We began with a nanobody set against an HTH cro/C1-type domain-containing protein. Every structure here, and every reported gain or loss in binding, is a computational estimate rather than a measurement.

The target sequence: MQKPALTGQGSAPSDGQVTILPPDPDLTALRVVLARLRAERGWTFDELADHSGLARRTLIDLEHGRTTGSVTTWHTLAHTFDVPIEHFLSALCDDHTPPGTTTA

The starting nanobody: QVQLQESGGGLVQAGGSLRLSCAVSGSSVRIKVRGWYRQAPGKQREFVASIFSGGFTDYRDSVKGRFTISRDNAKNTVYLQMNSLKPEDTAVYYCNALGTPRSSPYLLEWYWGQGTQVTVSS

Folding the sequences together gives this model.
């Protein structure tokens, strides 16, 4: 995973400012959460499909990184594993500082 | 190369406590989750507890309320505090981690320690 770095922006700001884009999500960390929770339950992909109602290929593609999954998919998985939904979202910031940690 | 080293196992009477430690060494992998599995003689290895890099913890139902997983990131060490131990907790406890190699960040790799024996006498 590569964090974004500002290089070659379209036009530089007139006063020397540089536009800093938000960091990319750590999509590999999301795959880790899925793979780890499935292993912790001792489930095969067929068993996870049975528990979640999601297609086996969908689950394999998610864990192998072929797709990122929809909000609906991750909501279903959080309920299936009985874990807080925020566990999946917080993984996206695993390789950078999460937003909203500013002190007053 | 990642190495996991467990310590803290031993013999304890039922109702007692033990604290397991697992030190992680090696910098070739970004570790995303660490935890503990256990295996009693003649049984399959089973999940005990995990802690993810973001701080979320997960537990096997039978140990919830008795076991607590924690970490010290400065020491690169994860701990398992085991209270109210029962004879059925007797097993070899394995530290375990899942992470991504820095050279191949799309790969998911599992790492295992050598195990430490916990024996709970009645």
């Amino acid at each position: 995973m590569q964090k974004p770095a500002l290089t070659g922006q379209g036009s530089a700001p007139s006063d020397g400012q540089v536009t800093i884009l938000p960091p990319d999500p750590d999509l590999t960390a999301l795959r880790v959460v899925l793979a780890r929770l499935r292993a912790e339950r001792g489930w095969t992909f067929d068993e996870l499909a049975d528990h979640s109602g999601l297609a086996r290929r969908t689950l394999i593609d998610l864990e192998h990184g072929r797709t990122t999954g929809s909000v609906t998919t991750w909501h279903t998985l959080a309920h299936t594993f009985d874990v807080p939904i925020e566990h999946f979202l917080s993984a996206l910031c695993d390789d950078h500082t999460p937003p909203g940690t500013t002190t007053a | 190369q990642v190495q996991l080293q467990e310590s803290g196992g031993g013999l304890v009477q039922a109702g007692g406590s033990l604290r397991l430690s697992c030190a992680v060494s090696g910098s070739s992998v970004r570790i995303k989750v660490r935890g503990w599995y256990r295996q009693a003689p003649g049984k399959q290895r089973e999940f005990v507890a995990s802690i993810f890099s973001g701080g979320f913890t997960d537990y096997r139902d039978s140990v919830k309320g008795r076991f607590t997983i924690s970490r010290d990131n400065a020491k690169n060490t994860v701990y398992l505090q085991m209270n109210s131990l029962k004879p059925e907790d007797t097993a070899v406890y394995y530290c375990n981690a899942l992470g991504t190699p820095r050279s191949s960040p799309y790969l998911l790799e599992w790492y295992w320690g050598q195990g430490t024996q916990v024996t709970v006498s009645s």

Residues are numbered sequentially along each chain, not by an antibody scheme. The nanobody lay across the target helix bearing Val32, Arg36 and Glu40. From CDR1, Lys32 formed salt bridges with the target's Asp26 and Asp94. From CDR2, Ser50 hydrogen-bonded to target Glu40, while Phe52 and Phe56 rested against target His87. CDR3 supplied Asn96, Leu98 and Trp110 around the target's Arg36.

## Mutant 1

Carrying Leu108Ile, the binder was predicted to bind better than the starting design. Both side chains at this CDR3 position packed against the target's Arg31 and Val32, so the contacts do not explain the gain, though isoleucine's branching may fit the surface more snugly. This mutant became the current lead.

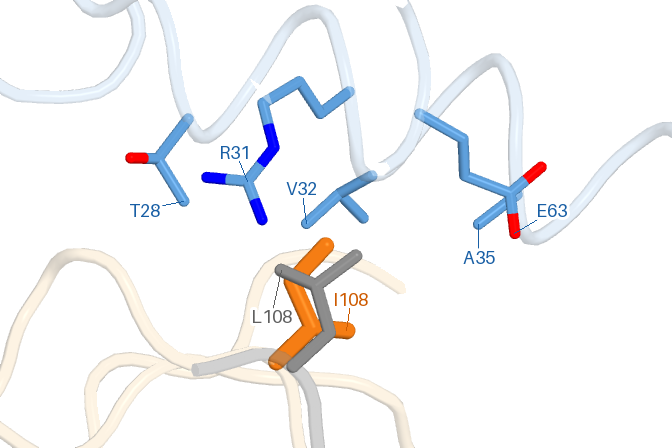
Leu108Ile beside target Thr28, Arg31, Val32 and Ala35, with the old side chain gray, the new one orange and target residues blue. Here and below, any dashes link polar atoms that lie close in one sampled model; only those that persist from model to model count as bonds in the text.

## Mutant 2

The predicted effect of Ser50Tyr with Leu107Met was strongly unfavorable, and no reliable complex emerged. In CDR3, Leu107 had made no lasting contact, whereas Ser50 had hydrogen-bonded to target Glu40. A bulky ring in that small residue's place seems the likelier problem. We kept the current lead.

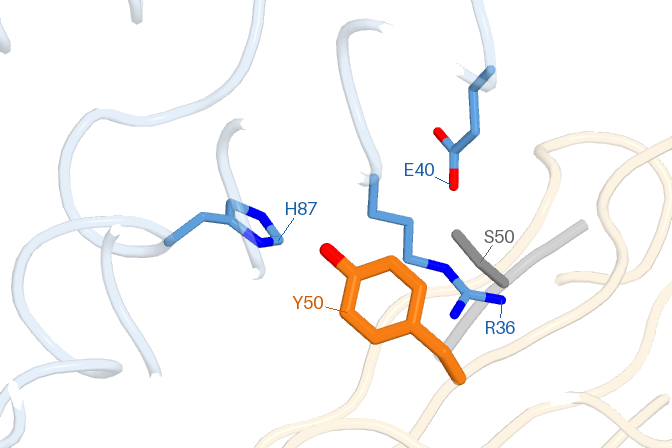
Ser50Tyr near target Arg36, Glu40 and His87.

## Mutant 3

Next came Lys32Tyr and Leu107Pro. Predicted binding was enhanced by the pair. Tyr32 gave up lysine's salt bridges and lay against the target's Thr28, Ala29 and Val32, while the binder's Arg30 took over the pairing with target Asp26 and Asp94. The binder may thus have gained an aromatic cover without leaving those acids unpartnered. Pro107 had no stable contact but could have stiffened CDR3, where the backbone hydrogen bond from Pro105 moved from target Thr28 to Arg31. Both changes were carried forward.

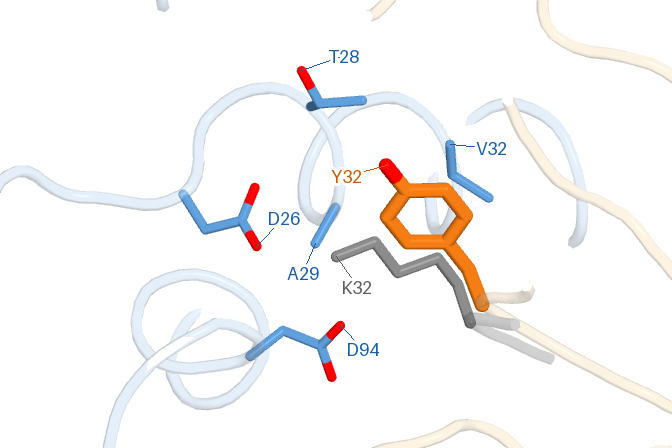
Lys32Tyr among target Asp26, Thr28, Ala29, Val32 and Asp94.

## Mutant 4

With Asp58Leu and Tyr106Arg, the binder was expected to be far weaker than the current lead. In CDR2, Leu58 removed a like-charge approach to target Glu40 and touched target Val83, but sacrificed the salt bridge to target Arg41. In CDR3, Tyr106 had packed against target Arg31 and hydrogen-bonded to the backbone of target His64; arginine kept only a backbone bond to Arg31. Either loss could have mattered, and neither change was kept.

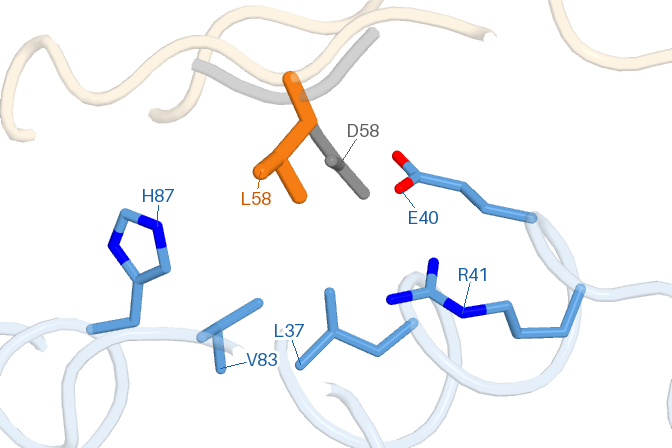
Asp58Leu near target Glu40, Arg41 and Val83.

## Mutant 5

Carrying Ser50Asn, Ser53Lys, Asn96Arg and Leu98Asp, the binder was predicted to bind much worse, and could not be placed with confidence. The original serines had hydrogen-bonded to target Glu40 and Asp94. Arg96 would bring a positive charge up to target Arg36, and Asp98 would put an acid against the nonpolar target Val32. Both look costly, but we could not apportion blame. The lead stood.

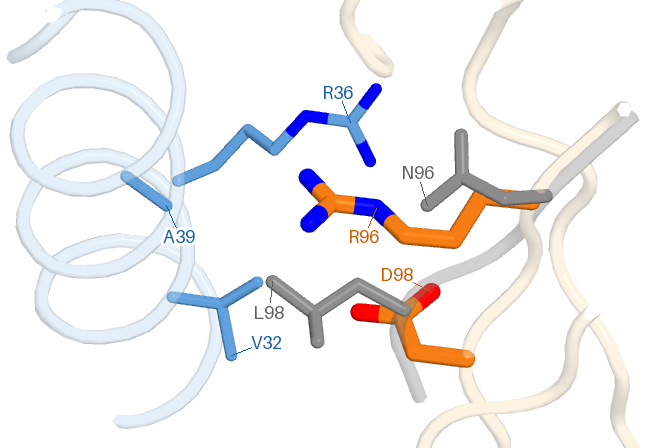
Leu98Asp and Asn96Arg, laid onto the earlier design's pose, near target Val32, Arg36 and Ala39.

## Mutant 6

For Phe52Trp, the computed effect on binding was unfavorable. Phenylalanine had nestled among the target's Val33, Arg36, Leu37 and His87. Tryptophan reached target Val32 but lost Leu37, and the binder's Asp58 stopped packing against target Glu40. The larger ring apparently suited this hollow less well, so Phe52 stayed.

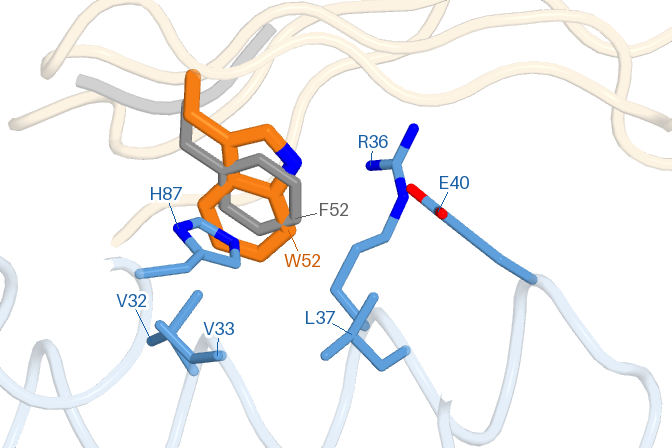
Phe52Trp among target Val32, Val33, Arg36, Leu37 and His87.

## Mutant 7

Here we examined Gly35Asp, Leu98Phe, Thr100Tyr and Pro105Gln. Predicted binding was greatly diminished, with no dependable pose. Gly35 in CDR1 had only grazed target Arg36, and Thr100 target Thr28, while Leu98 and Pro105 had held CDR3 against the same helix. Added bulk may have crowded this face, and losing proline may have loosened the loop. All were discarded.

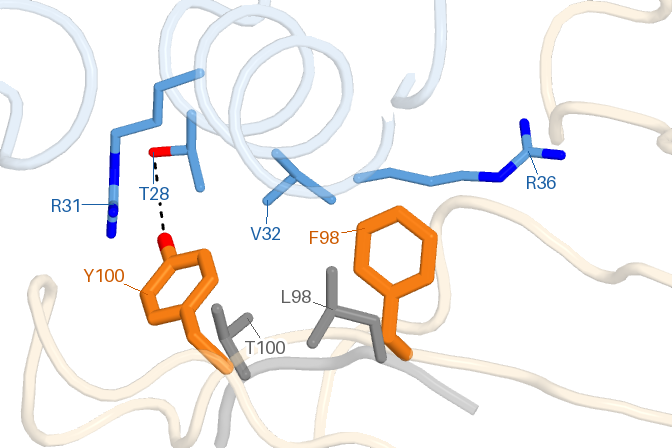
Leu98Phe and Thr100Tyr near target Thr28, Arg31, Val32 and Arg36.

## Mutant 8

With Val33Gly and Phe56Ile, the model suggested a much weaker binder. In CDR1, glycine replaced valine's packing against target Arg36 with a backbone hydrogen bond. Ile56 still touched target Glu86 and His87, as phenylalanine had. Both changes removed nonpolar surface, which plausibly loosened the fit, and the lead was unchanged.

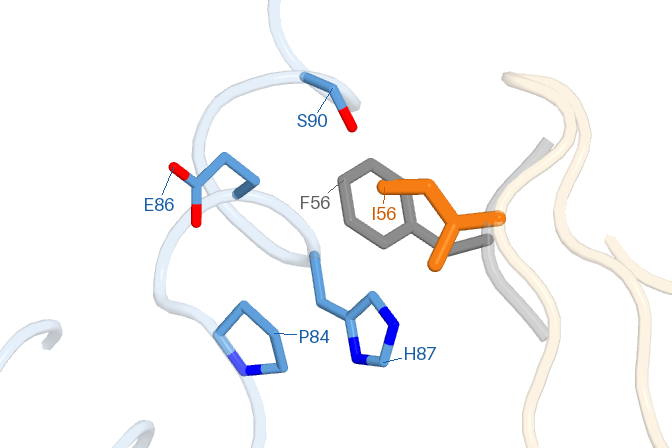
Phe56Ile beside target Pro84, Glu86, His87 and Ser90.

## Mutant 9

Carrying Ser53Lys, Gly54Asn, Leu98Tyr and Thr100Val, the binder was predicted to bind better than the current lead. In CDR2, Gly54 had scarcely reached the target, but asparagine hydrogen-bonded to target Ser90 and the backbone of target His87. Lys53 packed against target Asp94 in place of serine's hydrogen bond. In CDR3, Tyr98 added target Ala35 to leucine's contacts with Val32 and Arg36, and Val100 settled against target Thr28.

Elsewhere, the binder's Tyr32 gained a hydrogen bond to target Asp26, and its Arg30 switched from target Asp94 to Asp95. Closer contact on both loops probably helped, though no single change can claim the gain. This became the current lead.

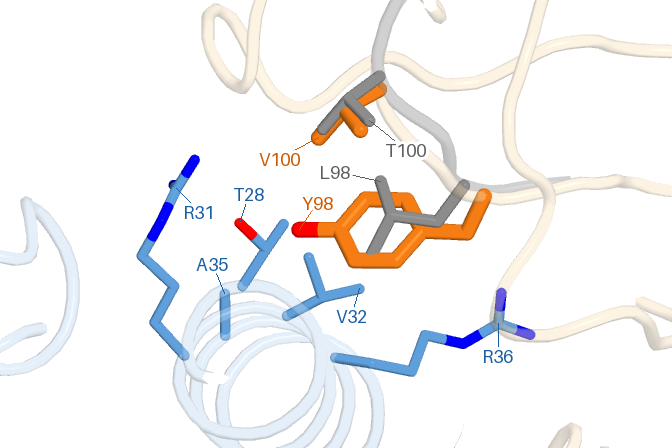
Leu98Tyr and Thr100Val along target Thr28, Val32, Ala35 and Arg36.

## Mutant 10

The predicted effect of Ser50Asp with Asn96Glu was strongly unfavorable, leaving no trustworthy pose. The changes replaced the neutral hydrogen-bond partners of target Glu40 and Arg36 with acids. Asp50 would face the like charge of Glu40, a plausible source of repulsion. Neither was adopted.

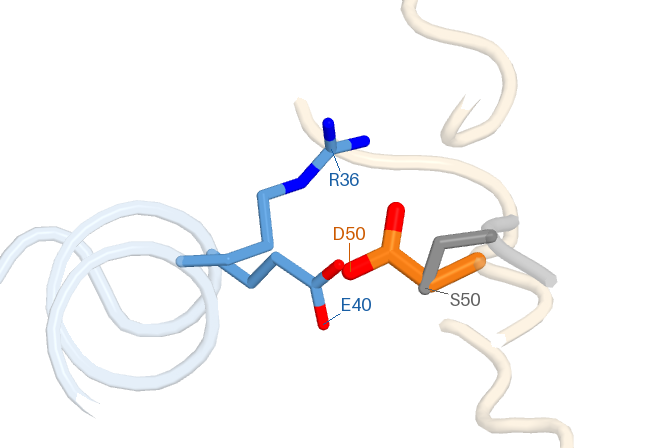
Ser50Asp, laid onto the earlier design's pose, near target Arg36 and Glu40.

## Mutant 11

We then examined Asp58Trp and Tyr98Phe. Binding was diminished in the prediction. Trp58 packed against target Arg41 and Val83 but could not form aspartate's salt bridge. Phe98 kept tyrosine's contacts with target Val32, Ala35 and Arg36. The lost charge pair is the more visible explanation, although the missing hydroxyl may also have mattered. The lead remained.

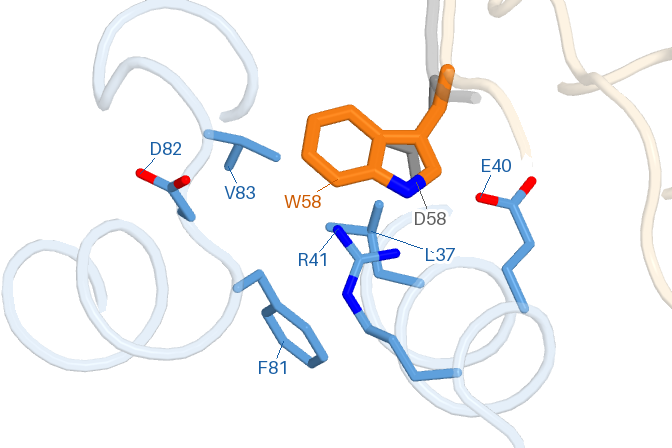
Asp58Trp near target Leu37, Glu40, Arg41 and Val83.

## Mutant 12

With Ser50Lys, Phe52Leu, Asn96Glu and Tyr106Trp, the binder was expected to be far weaker, and its placement was uncertain. Lys50 and Glu96 offered charges opposite to target Glu40 and Arg36, but may have been too long for these sites. The mutant also altered the rings that had met target His87 and His64, so the cause was unresolved. We set it aside.

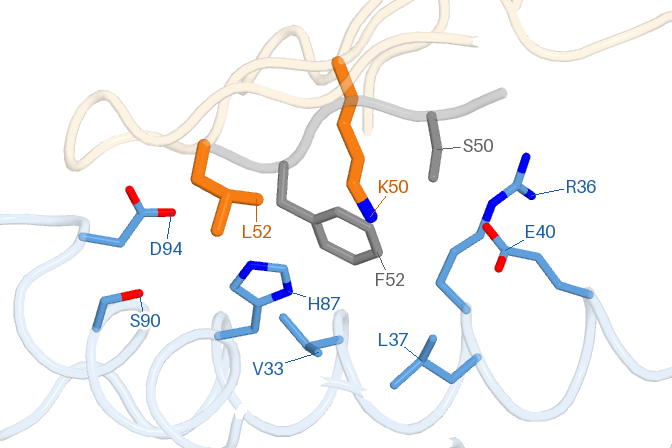
Phe52Leu and Ser50Lys near target Val33, Arg36, Leu37, Glu40 and His87.

## Mutant 13

Carrying Ser50Glu and Pro105His, the binder was predicted to bind much worse, with no convincing complex. Glu50 would confront target Glu40, and histidine would remove proline's restraint where the CDR3 backbone bonded to target Arg31. Aromatic, amide, basic and acidic replacements for Ser50 had now all accompanied a lost pose, suggesting a tight site, though none was tested alone. The lead stood.

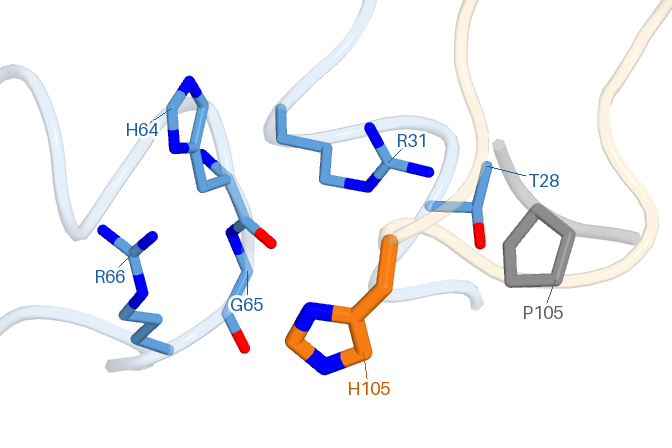
Pro105His, laid onto the earlier design's pose, near target Thr28, Arg31 and His64.

## Mutant 14

For Phe52Leu with Ile108Val, the computed effect on binding was strongly unfavorable, and no pose could be trusted. Both changes shrank hydrophobic side chains, one against target Val33 and Leu37, the other against target Arg31 and Val32, probably leaving gaps. Taken with the tryptophan result, this hinted that phenylalanine was the best size tried at position 52. Neither change was kept.

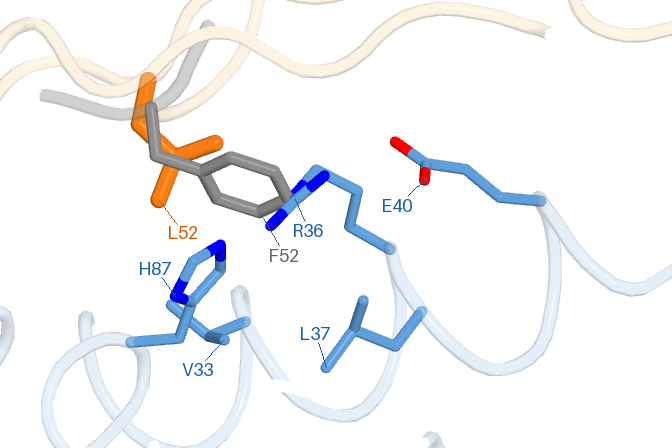
Phe52Leu among target Val33, Arg36, Leu37 and His87.

## Mutant 15

Here the changes were Phe56Leu and Asn96Glu. Predicted binding was sharply diminished. Glu96 did form a salt bridge with target Arg36, but Leu56 lost phenylalanine's packing against target Pro84, Glu86 and His87 and merely brushed Ser90. The binder's Asn54 also lost its bond to the target His87 backbone, and its Trp110 left target Ala39. The new charge pair apparently could not offset this wider loosening, and we kept the lead.

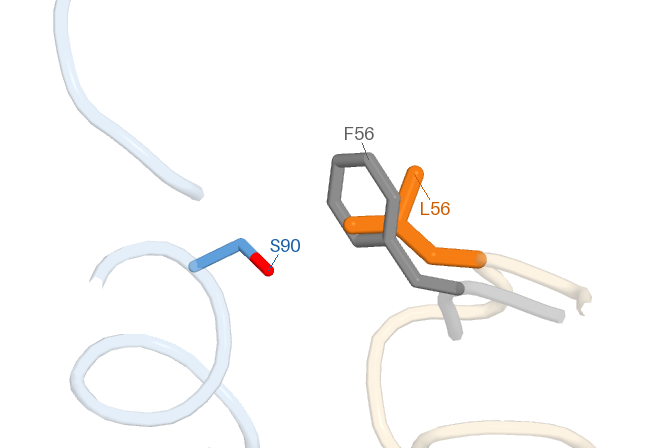
Phe56Leu near target Ser90, with the old binder laid onto the new pose.

## Mutant 16

With Tyr32Asp, Phe56Trp, Asp58Tyr and Tyr106Leu, the model pointed to a far weaker binder. Trp56 added a hydrogen bond to target Ser90, and Tyr58 added one to target His87 while abandoning target Arg41. Asp32, however, retained only target Val32 from tyrosine's broad footprint and brought negative charge near target Asp26 and Asp94. Leu106 lost target His64. These losses seem to have outweighed the new bonds, and nothing was carried forward.

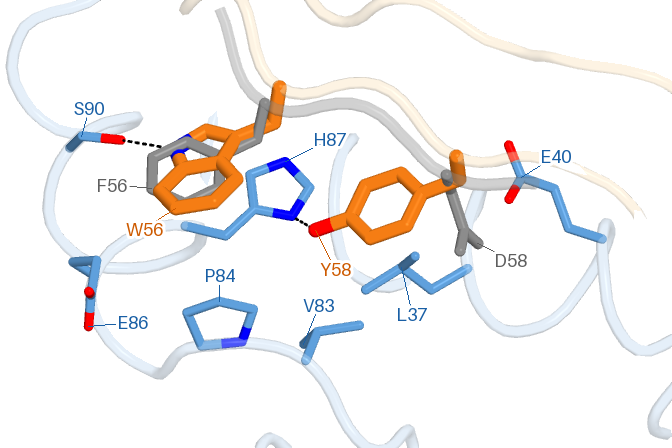
Phe56Trp and Asp58Tyr near target Leu37, Val83, Pro84, His87 and Ser90.

## Mutant 17

Carrying Tyr32Trp alone, the binder was predicted to bind much worse, and no reliable pose was found. Tyrosine had fitted against the target's Thr28, Ala29, Val32 and Asp94 while hydrogen-bonding to Asp26. Tryptophan is broader and lacks the hydroxyl, so aromatic character alone appears insufficient here. Tyr32 stayed.

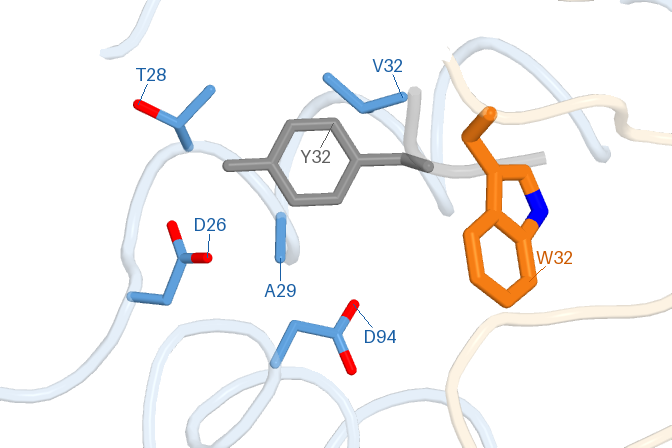
Tyr32Trp, laid onto the earlier design's pose, among target Asp26, Thr28, Ala29, Val32 and Asp94.

## Mutant 18

The predicted effect of Asn54Ser was unfavorable. Serine only skimmed the target's His87, Ser90 and Asp94, losing asparagine's hydrogen bonds, probably because it was too short. This isolated change supported a real role for Asn54 in the modelled interface, and we retained it.

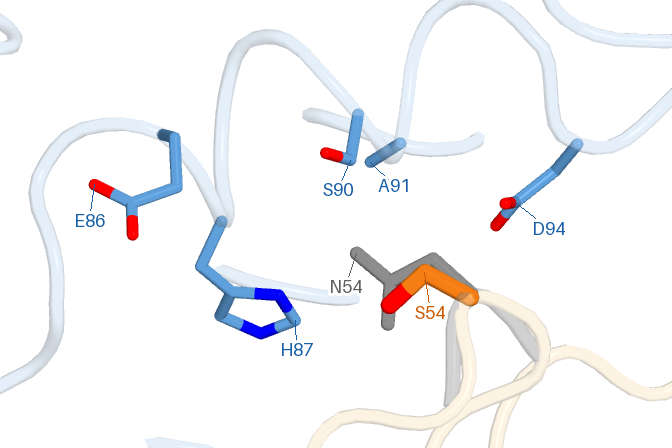
Asn54Ser near target His87, Ser90 and Asp94.

## Mutant 19

Here Phe56Ile was examined by itself. Predicted binding was diminished. Isoleucine kept target His87 but lost target Pro84 and Glu86, and the binder's Asn54 no longer packed against target Ser90. A flat ring seems to span this patch better than a branched chain, so the lead was unchanged.

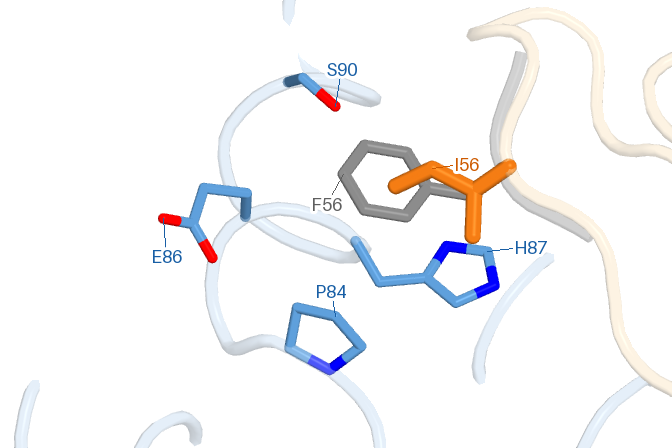
Phe56Ile near target Pro84, Glu86, His87 and Ser90.

## What this target wants

The best design overall was mutant 9, carrying Lys32Tyr, Ser53Lys, Gly54Asn, Leu98Tyr, Thr100Val, Leu107Pro and Leu108Ile. It had a confidently modelled interface and was predicted to bind far better than the starting nanobody.

Its sequence: QVQLQESGGGLVQAGGSLRLSCAVSGSSVRIYVRGWYRQAPGKQREFVASIFKNGFTDYRDSVKGRFTISRDNAKNTVYLQMNSLKPEDTAVYYCNAYGVPRSSPYPIEWYWGQGTQVTVSS

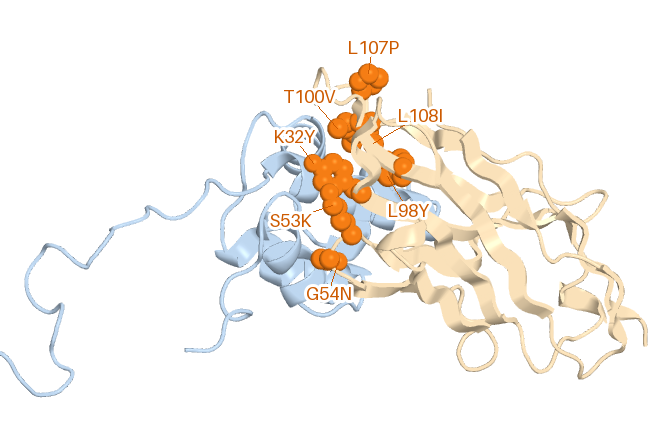
The whole final complex, with the target pale blue, the binder pale orange and side chains that differ from the start as orange spheres.

The predictions favored closely fitted nonpolar and aromatic cover along the target helix from Thr28 to Ala39, supplied by the binder's Tyr32, Val33, Phe52, Tyr98, Val100, Ile108 and Trp110. Around target His87, they favored the ring of Phe56 and the amide of Asn54. Single changes gave the clearest support for Tyr32, Phe52, Asn54, Phe56 and Ile108.

On the weaker evidence of combined changes, they favored a small, neutral Ser50 facing target Glu40, a neutral Asn96 at target Arg36, an acidic Asp58 for target Arg41, and Tyr106 reaching target His64. The binder's Arg30, never varied, partnered the target's acidic loops.

The predictions argued against tryptophan at binder positions 32 and 52, aliphatic replacements for Phe52 or Phe56, bulk or charge at positions 50 and 96, and trading the Asp58 salt bridge for packing.